The target is glutathione-specific gamma-glutamylcyclotransferase from Tokpelaia.

Target sequence: MFCCIRFLSPCLDMNDFWVFAYGSLMWSPGFFYDDVQPTRLLGYHRRLCIYSFHYRGTPKQPGLVLGLINGGVCDGLSFHIPQRRAQTSYEYLIQREQLNGVYKERSLLLSLKDGRKVQGLVFVADFMHPQYAGFLDSDKIAEIVSKAKGKTGSNKEYVLRTVRHLQGLDVRDYLLERIFHKLLRFQA

Starting minibinder sequence: MEDPIYYDLPPVYVDGIEIKGIYEYVEDSDDLLYYLVELENGEKVKFYADEFGATLEELAEKVKEKR

Co-folded model of the target and the binder:
Amino acid sequence: MFCCIRFLSPCLDMNDFWVFAYGSLMWSPGFFYDDVQPTRLLGYHRRLCIYSFHYRGTPKQPGLVLGLINGGVCDGLSFHIPQRRAQTSYEYLIQREQLNGVYKERSLLLSLKDGRKVQGLVFVADFMHPQYAGFLDSDKIAEIVSKAKGKTGSNKEYVLRTVRHLQGLDVRDYLLERIFHKLLRFQA
Amino acid sequence: MEDPIYYDLPPVYVDGIEIKGIYEYVEDSDDLLYYLVELENGEKVKFYADEFGATLEELAEKVKEKR
């Protein structure tokens, strides 16, 4: 008999899942999880490449926030969301990450520090979206970040906090570290 | 000037030679992120970030093509 197996994803209760965090989700997940692992994602890197017009900037003085761009390697955290929380947590993540469609949802292979390889939810930058800033050099990024302020605070505060959190996890990120050092010089 | 960031990899091979790991660099002149993929025999293959594969198998294939 014709079965629903070819419609399982959209028509069934969600299973438990992993979500990859490379930015603010790492220290402010906002959902219940029962496991967290240091994680390596191949094929993407972290960059300040998304304009912020509300929370870290304004329309007239936009800021920059993190996105994942194709290429390279990204170390971050993965959170396991149990089945009983999966639907609610997924809806929360969509609201948090997809409000303006700035990110694309992907299912990608994650290498957990404990040796497991899992498929997980990853929000990557949509380079076709108007808020995608392209490849700005570190001087231009630092200039934008040093000037922008939005509803949740200054863009500088966002970047400095992000780098300090990565440092606390022993996660290196050359692009962010370069911007961090430029921002400290502007405040001298 | 800055030390590269090193990423070790699970075992993956190109023509029977293990990839030891990946070194990440940033070019000073244009802030381009690039990688040196080091083979067990000492060979190093350069990739800019946008040339990088999304899986170990894709990476190994691209390393083979550049050798």

All structures here were predicted, and every judgement of binding was computed from their interfaces rather than measured.

The first variant carried E2D, shortening a binder loop glutamate that lay against the target's Tyr174. Its rank was essentially unchanged, and the starting design remained the incumbent. A backbone hydrogen bond to Tyr174 replaced the packing, apparently an even trade that preserved the negative charge.

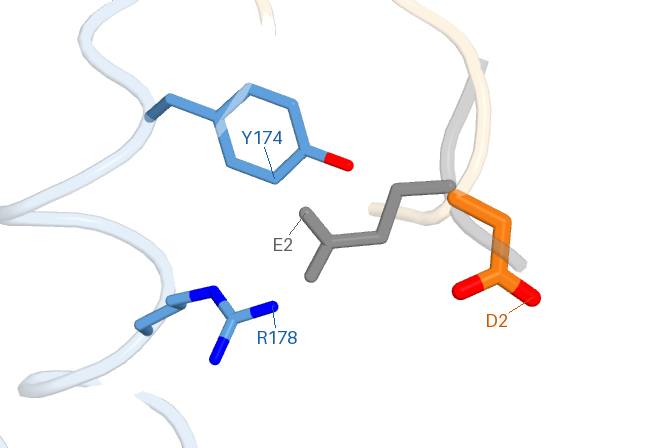
E2D beside target Tyr174 and Arg178, with the old side chain gray, the new one orange and target residues blue. Here and below, any dashes link polar atoms that lie close in one sampled model; the text follows the consensus of the predictions, so the two can differ.

E24Q and V26I came together in the binder's second strand, where Glu24 grazed the target's Val73 and Tyr174, and Val26 sat against its Tyr174, Leu175 and Arg178. The pair ranked about level with the incumbent and was dropped. Gln24 now leaned on Tyr174 and Ile26 kept valine's partners, suggesting room for a slightly larger branched side chain.

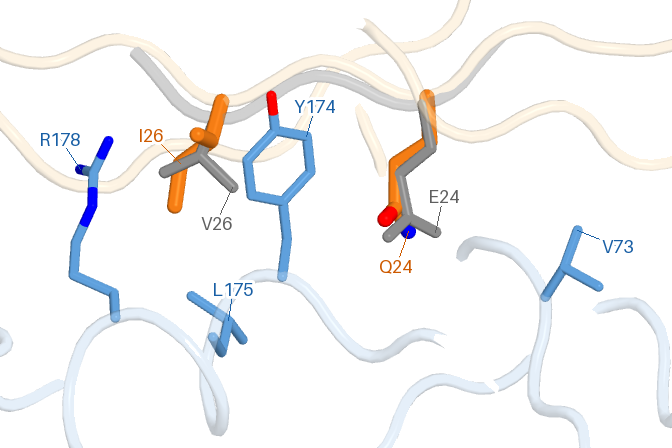
E24Q and V26I with target Val73, Tyr174, Leu175 and Arg178.

A49P and F52I altered a binder loop in which Ala49 touched the target's Gly71 and Phe52 covered its Gly71, Gly72 and Val73. This variant was predicted to bind better and became the incumbent. Pro49 still met Gly71, Ile52 touched Gly72, and new backbone hydrogen bonds joined binder Pro49 and Gly53 to target Gly72 and Gly43, respectively. A stiffer, less bulky loop may have fitted the exposed glycine backbone more closely, though neither substitution was tested alone.

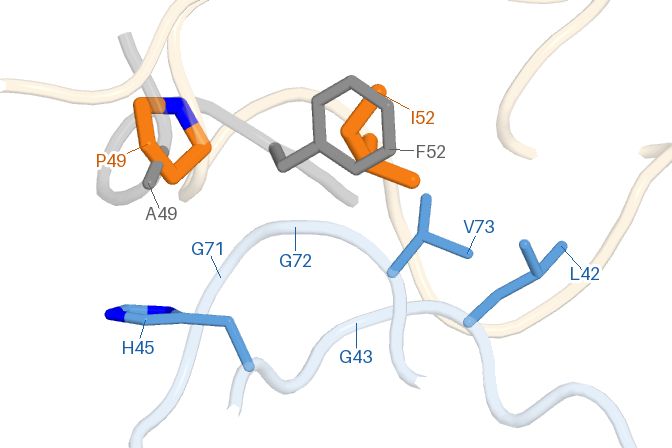
A49P and F52I with target Gly43, Gly71, Gly72 and Val73.

L56K put a charge in the binder's first helix, where Leu56 rested on the target's Leu42. The predicted loss was large, and the binder could no longer be placed reliably. Lysine probably made a poor partner for the nonpolar leucine.

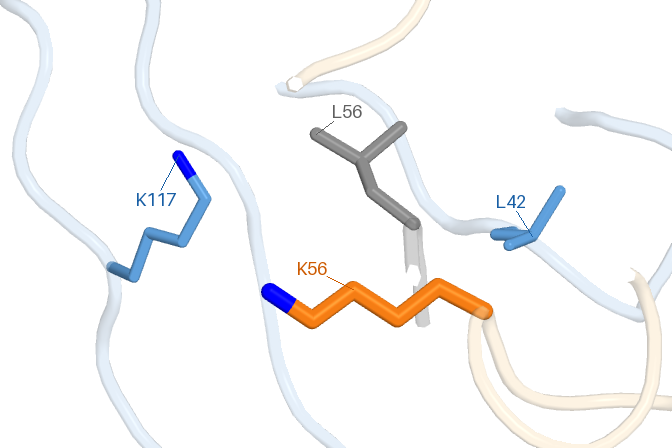
L56K near target Leu42 and Lys117.

E2K reversed the charge of binder Glu2, which in the incumbent touched the target's Tyr174 and lay near its similarly charged Glu177. The variant ranked far lower, with no dependable binding arrangement. The earlier contacts did not explain this, since lysine might have been expected to relieve the repulsion.

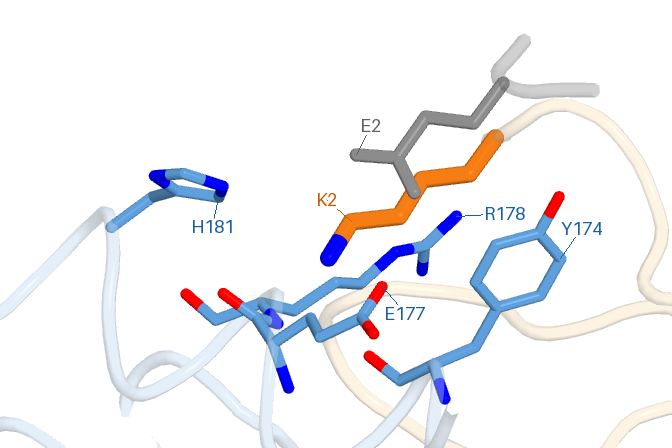
E2K overlaid on the earlier pose, near target Tyr174 and Glu177.

Y7F removed the hydroxyl from a first-strand tyrosine lying across the target's Arg40, Val73 and Asp75, while V26P replaced the valine against its Tyr174, Leu175 and Arg178. The result was expected to be a much weaker binder, and its position was uncertain. Proline lacks an amide hydrogen and may have disrupted the strand, but the missing hydroxyl could also have mattered.

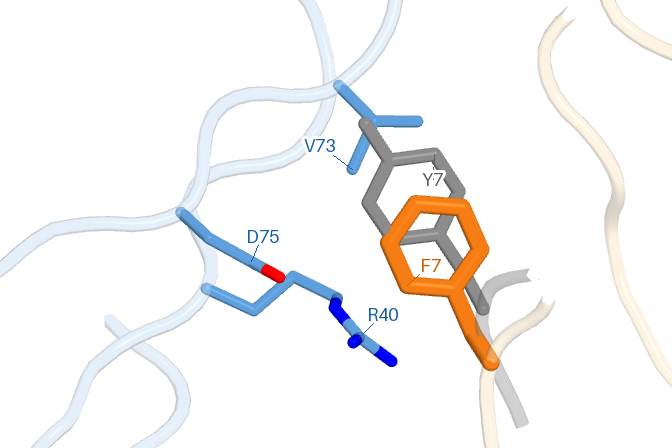
Y7F overlaid on the earlier pose, near target Arg40, Val73 and Asp75.

E24Y placed a ring where the binder had only brushed the target's Val73 and Tyr174, and L56M changed the helix residue facing target Leu42. Together they brought a large predicted loss. No trustworthy complex emerged, so crowding by tyrosine and a poorer fit by methionine both remained possible causes.

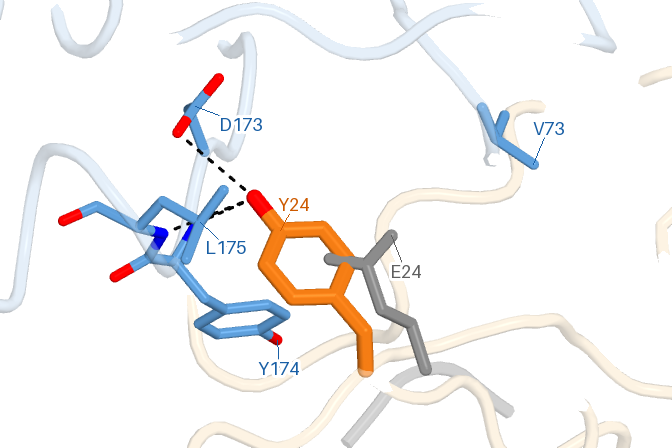
E24Y with target Val73, Asp173, Tyr174 and Leu175.

D8Q neutralized a binder loop aspartate that held the target's Arg40 through a salt bridge and a backbone hydrogen bond. This variant was predicted to bind far worse and found no convincing placement. Glutamine can form hydrogen bonds but cannot balance arginine's charge, so the ion pair was probably important.

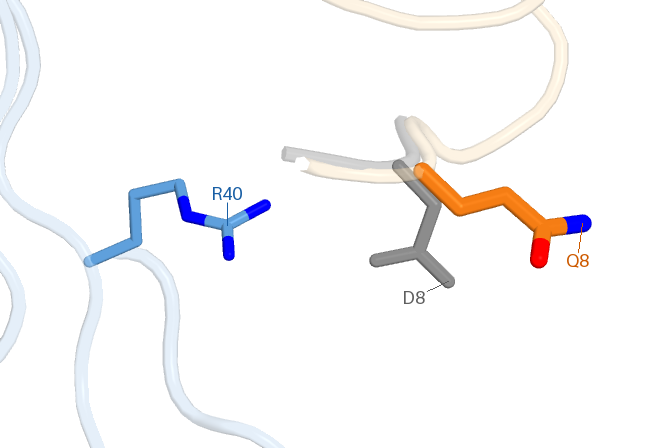
D8Q overlaid on the earlier pose, beside target Arg40.

V26N introduced a polar amide where the binder's valine met the target's Tyr174, Leu175 and Arg178. It ranked far below the incumbent, leaving the contacts unresolved. Given the earlier tolerance of isoleucine, the site seemed to favor a nonpolar, branched residue suited to a strand.

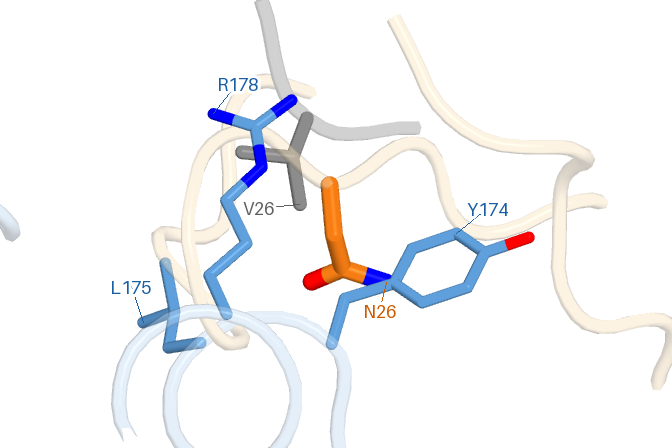
V26N overlaid on the earlier pose, near target Tyr174, Leu175 and Arg178.

I5L moved the branch point of a first-strand side chain nestled against the target's Arg172, Asp173 and Tyr174. A predicted loss followed. Leu5 kept Arg172 and Tyr174 but missed Asp173, and binder Glu27 lost a backbone hydrogen bond to target Arg178. The two side chains are isomers, so shape was the likely difference.

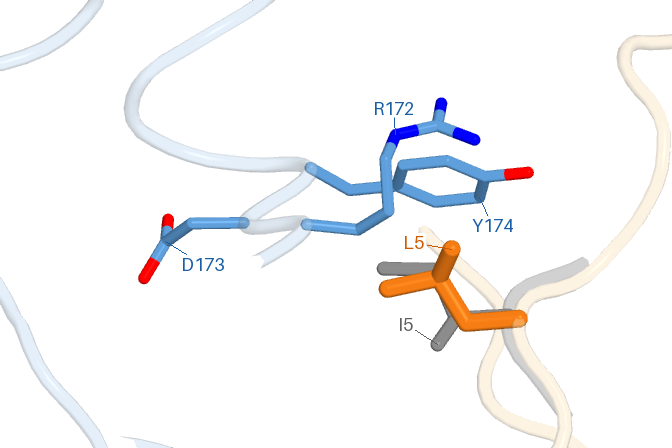
I5L with target Arg172, Asp173 and Tyr174.

E2Q and E24P removed two binder acids, the first resting on the target's Tyr174 and the second skimming its Val73 and Tyr174. The variant was expected to be a far weaker binder, and it shifted on the target. Gln2 had no stable partner, Pro24 met Tyr174, and binder Glu57 formed a salt bridge with target Lys117. However, binder Ile5 left target Asp173 and Tyr174, and binder Tyr7 left Val73. Those losses probably outweighed the new contacts, though either substitution could have caused the shift.

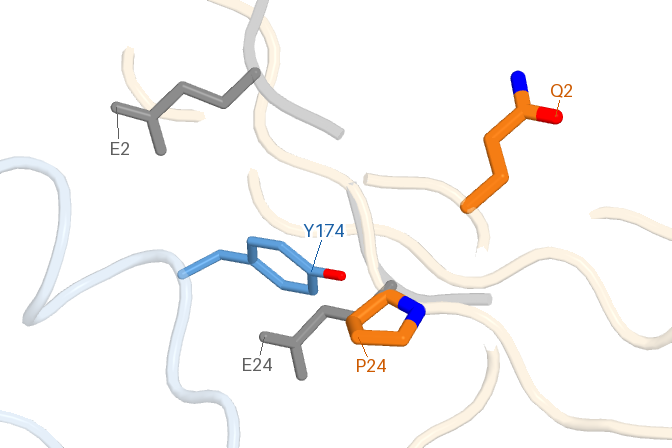
E2Q and E24P near target Tyr174, with the old binder overlaid on the new pose.

I52K changed the binder loop residue lying on the target's Gly72. Predicted binding fell sharply, and no clear docking position remained. Phenylalanine and isoleucine had both been accommodated here, suggesting that this surface offered little compensation for burying a charge.

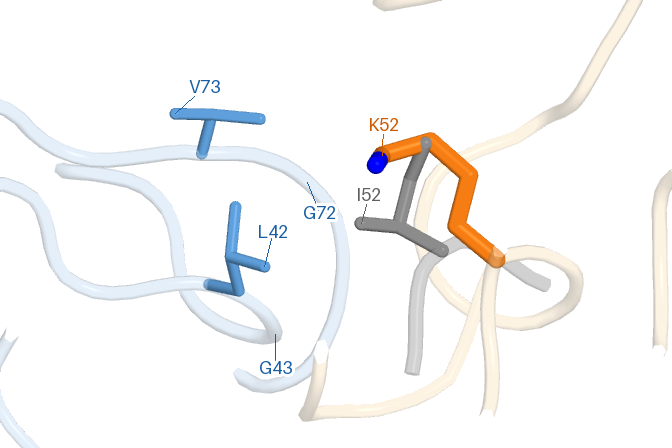
I52K overlaid on the earlier pose, near target Leu42, Gly43, Gly72 and Val73.

D3F and P4W added aromatic rings to the binder's opening loop, where Asp3 made a backbone hydrogen bond to the target's Tyr174 and Pro4 scarcely reached it. The pair ranked much lower and gave no reliable complex. Added bulk, lost charge or lost proline rigidity might each have contributed.

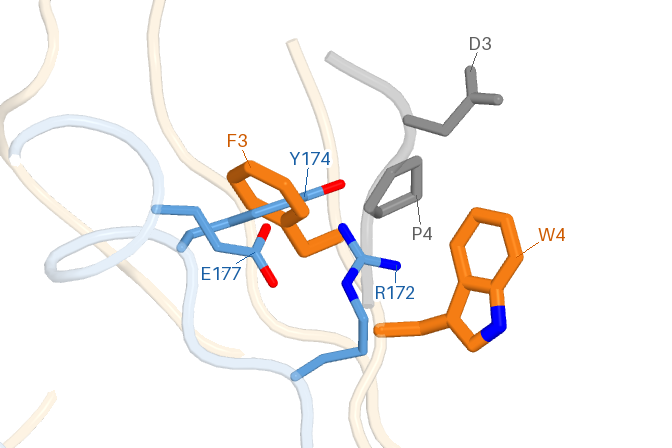
D3F and P4W overlaid on the earlier pose, near target Arg172, Tyr174 and Glu177.

P4R changed only that proline, at the fringe of the target's Tyr174. It produced a large predicted loss. Arg4 merely grazed target Arg172, and the backbone hydrogen bond between binder Glu27 and target Arg178 disappeared. Proline may therefore have mattered more for shaping the loop than for touching the target.

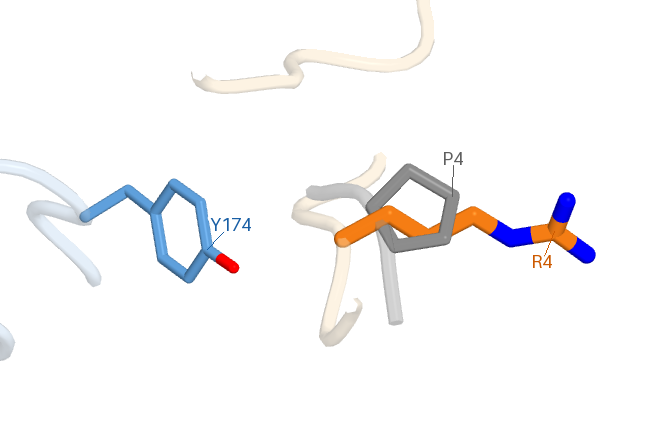
P4R beside target Tyr174.

Y7M exchanged the binder ring spanning the target's Arg40, Val73 and Asp75 for a flexible chain. The variant was predicted to bind much worse. Met7 lay on target Pro38, Thr39 and Arg40, binder Asp8 lost both its salt bridge and its hydrogen bond to Arg40, and binder Glu24 approached the like charge of target Asp173. Tyrosine had plausibly kept this edge of the interface aligned.

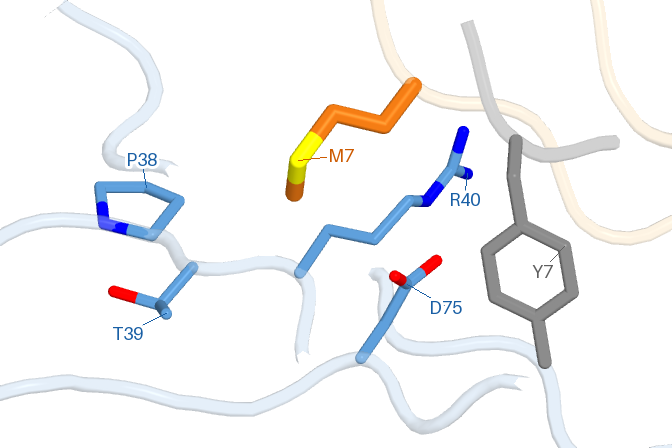
Y7M near target Pro38, Thr39, Arg40 and Asp75, with the old binder overlaid on the new pose.

F47L trimmed a residue in the binder's fourth strand that had no consistent contact with the target. It ranked higher and was carried into the new incumbent. Leu47 had no regular target partner either, so contacts did not explain the gain, although altered packing within the binder was a possibility.

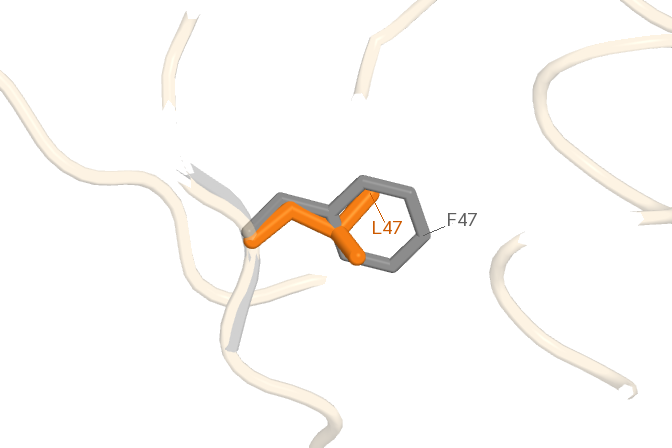
F47L, with no target residue near enough to draw.

L33M lengthened a third-strand side chain that sat against the target's His45 and Leu175. It gave a predicted gain, making this variant the incumbent. Met33 kept both partners, and binder Asp31 now pressed against target Asp137, although binder Asp3 lost its backbone hydrogen bond to target Tyr174. Methionine's flexibility may have let the strand settle more snugly.

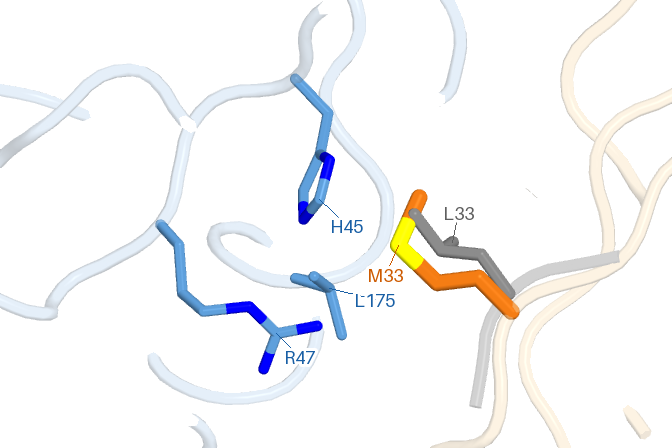
L33M with target His45, Arg47 and Leu175.

Y7F was then paired with I52E, changing the binder tyrosine on the target's Arg40, Val73 and Asp75 and the isoleucine that now touched its Leu42 and Gly72. This variant ranked far lower, and its binding geometry was uncertain. A charge at binder position 52 was a plausible cause, as with lysine, but Y7F was never tested alone and could have shared the blame.

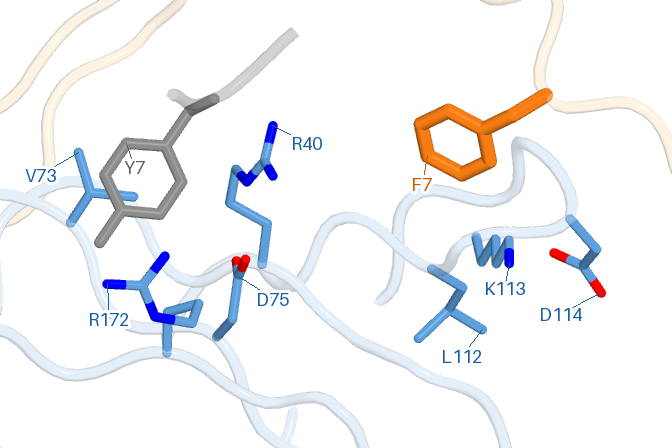
Y7F overlaid on the earlier pose, with target Arg40, Val73 and Asp75.

The best design overall combined A49P, F52I, F47L and L33M. It had a confidently modelled interface and was expected to be a far stronger binder than the starting design.

Final sequence: MEDPIYYDLPPVYVDGIEIKGIYEYVEDSDDLMYYLVELENGEKVKLYPDEIGATLEELAEKVKEKR

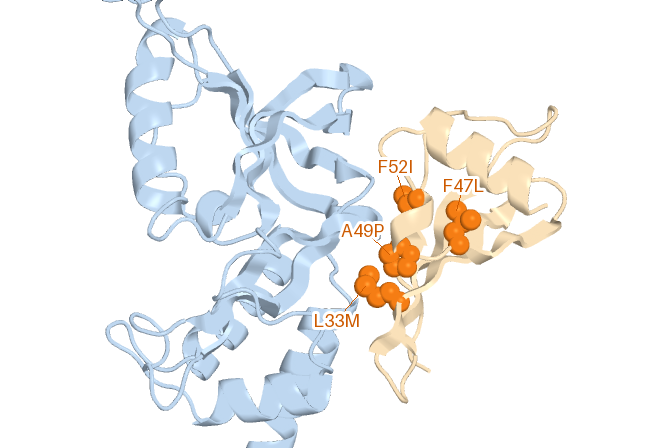
The final complex, with the target pale blue, the binder pale orange and side chains that differ from the start as orange spheres.

Against this target, the predictions favored closely fitted nonpolar side chains: binder Ile5 and a branched residue at position 26 around the target's Tyr174, methionine at binder position 33 against its His45 and Leu175, and binder Leu56 on its Leu42. The target's Gly43, Gly71 and Gly72 suited a binder loop carrying Pro49 and Ile52 and offering backbone hydrogen bonds. Its arginines were best met by acids, with binder Asp8 pairing with Arg40 beside the ring of binder Tyr7, and binder Asp28 and Asp31 pairing with Arg178, though those two acids were never varied.

Elsewhere in the binder, the predictions preferred an acid at position 2, proline at 4 and leucine at 47, for reasons the contacts left open. They argued against charges at 52 or 56, a polar residue at 26, reshaping Ile5, and removing the ring of Tyr7 or the charge of Asp8. Prolines in the second strand also looked unfavorable, although they appeared only alongside other substitutions.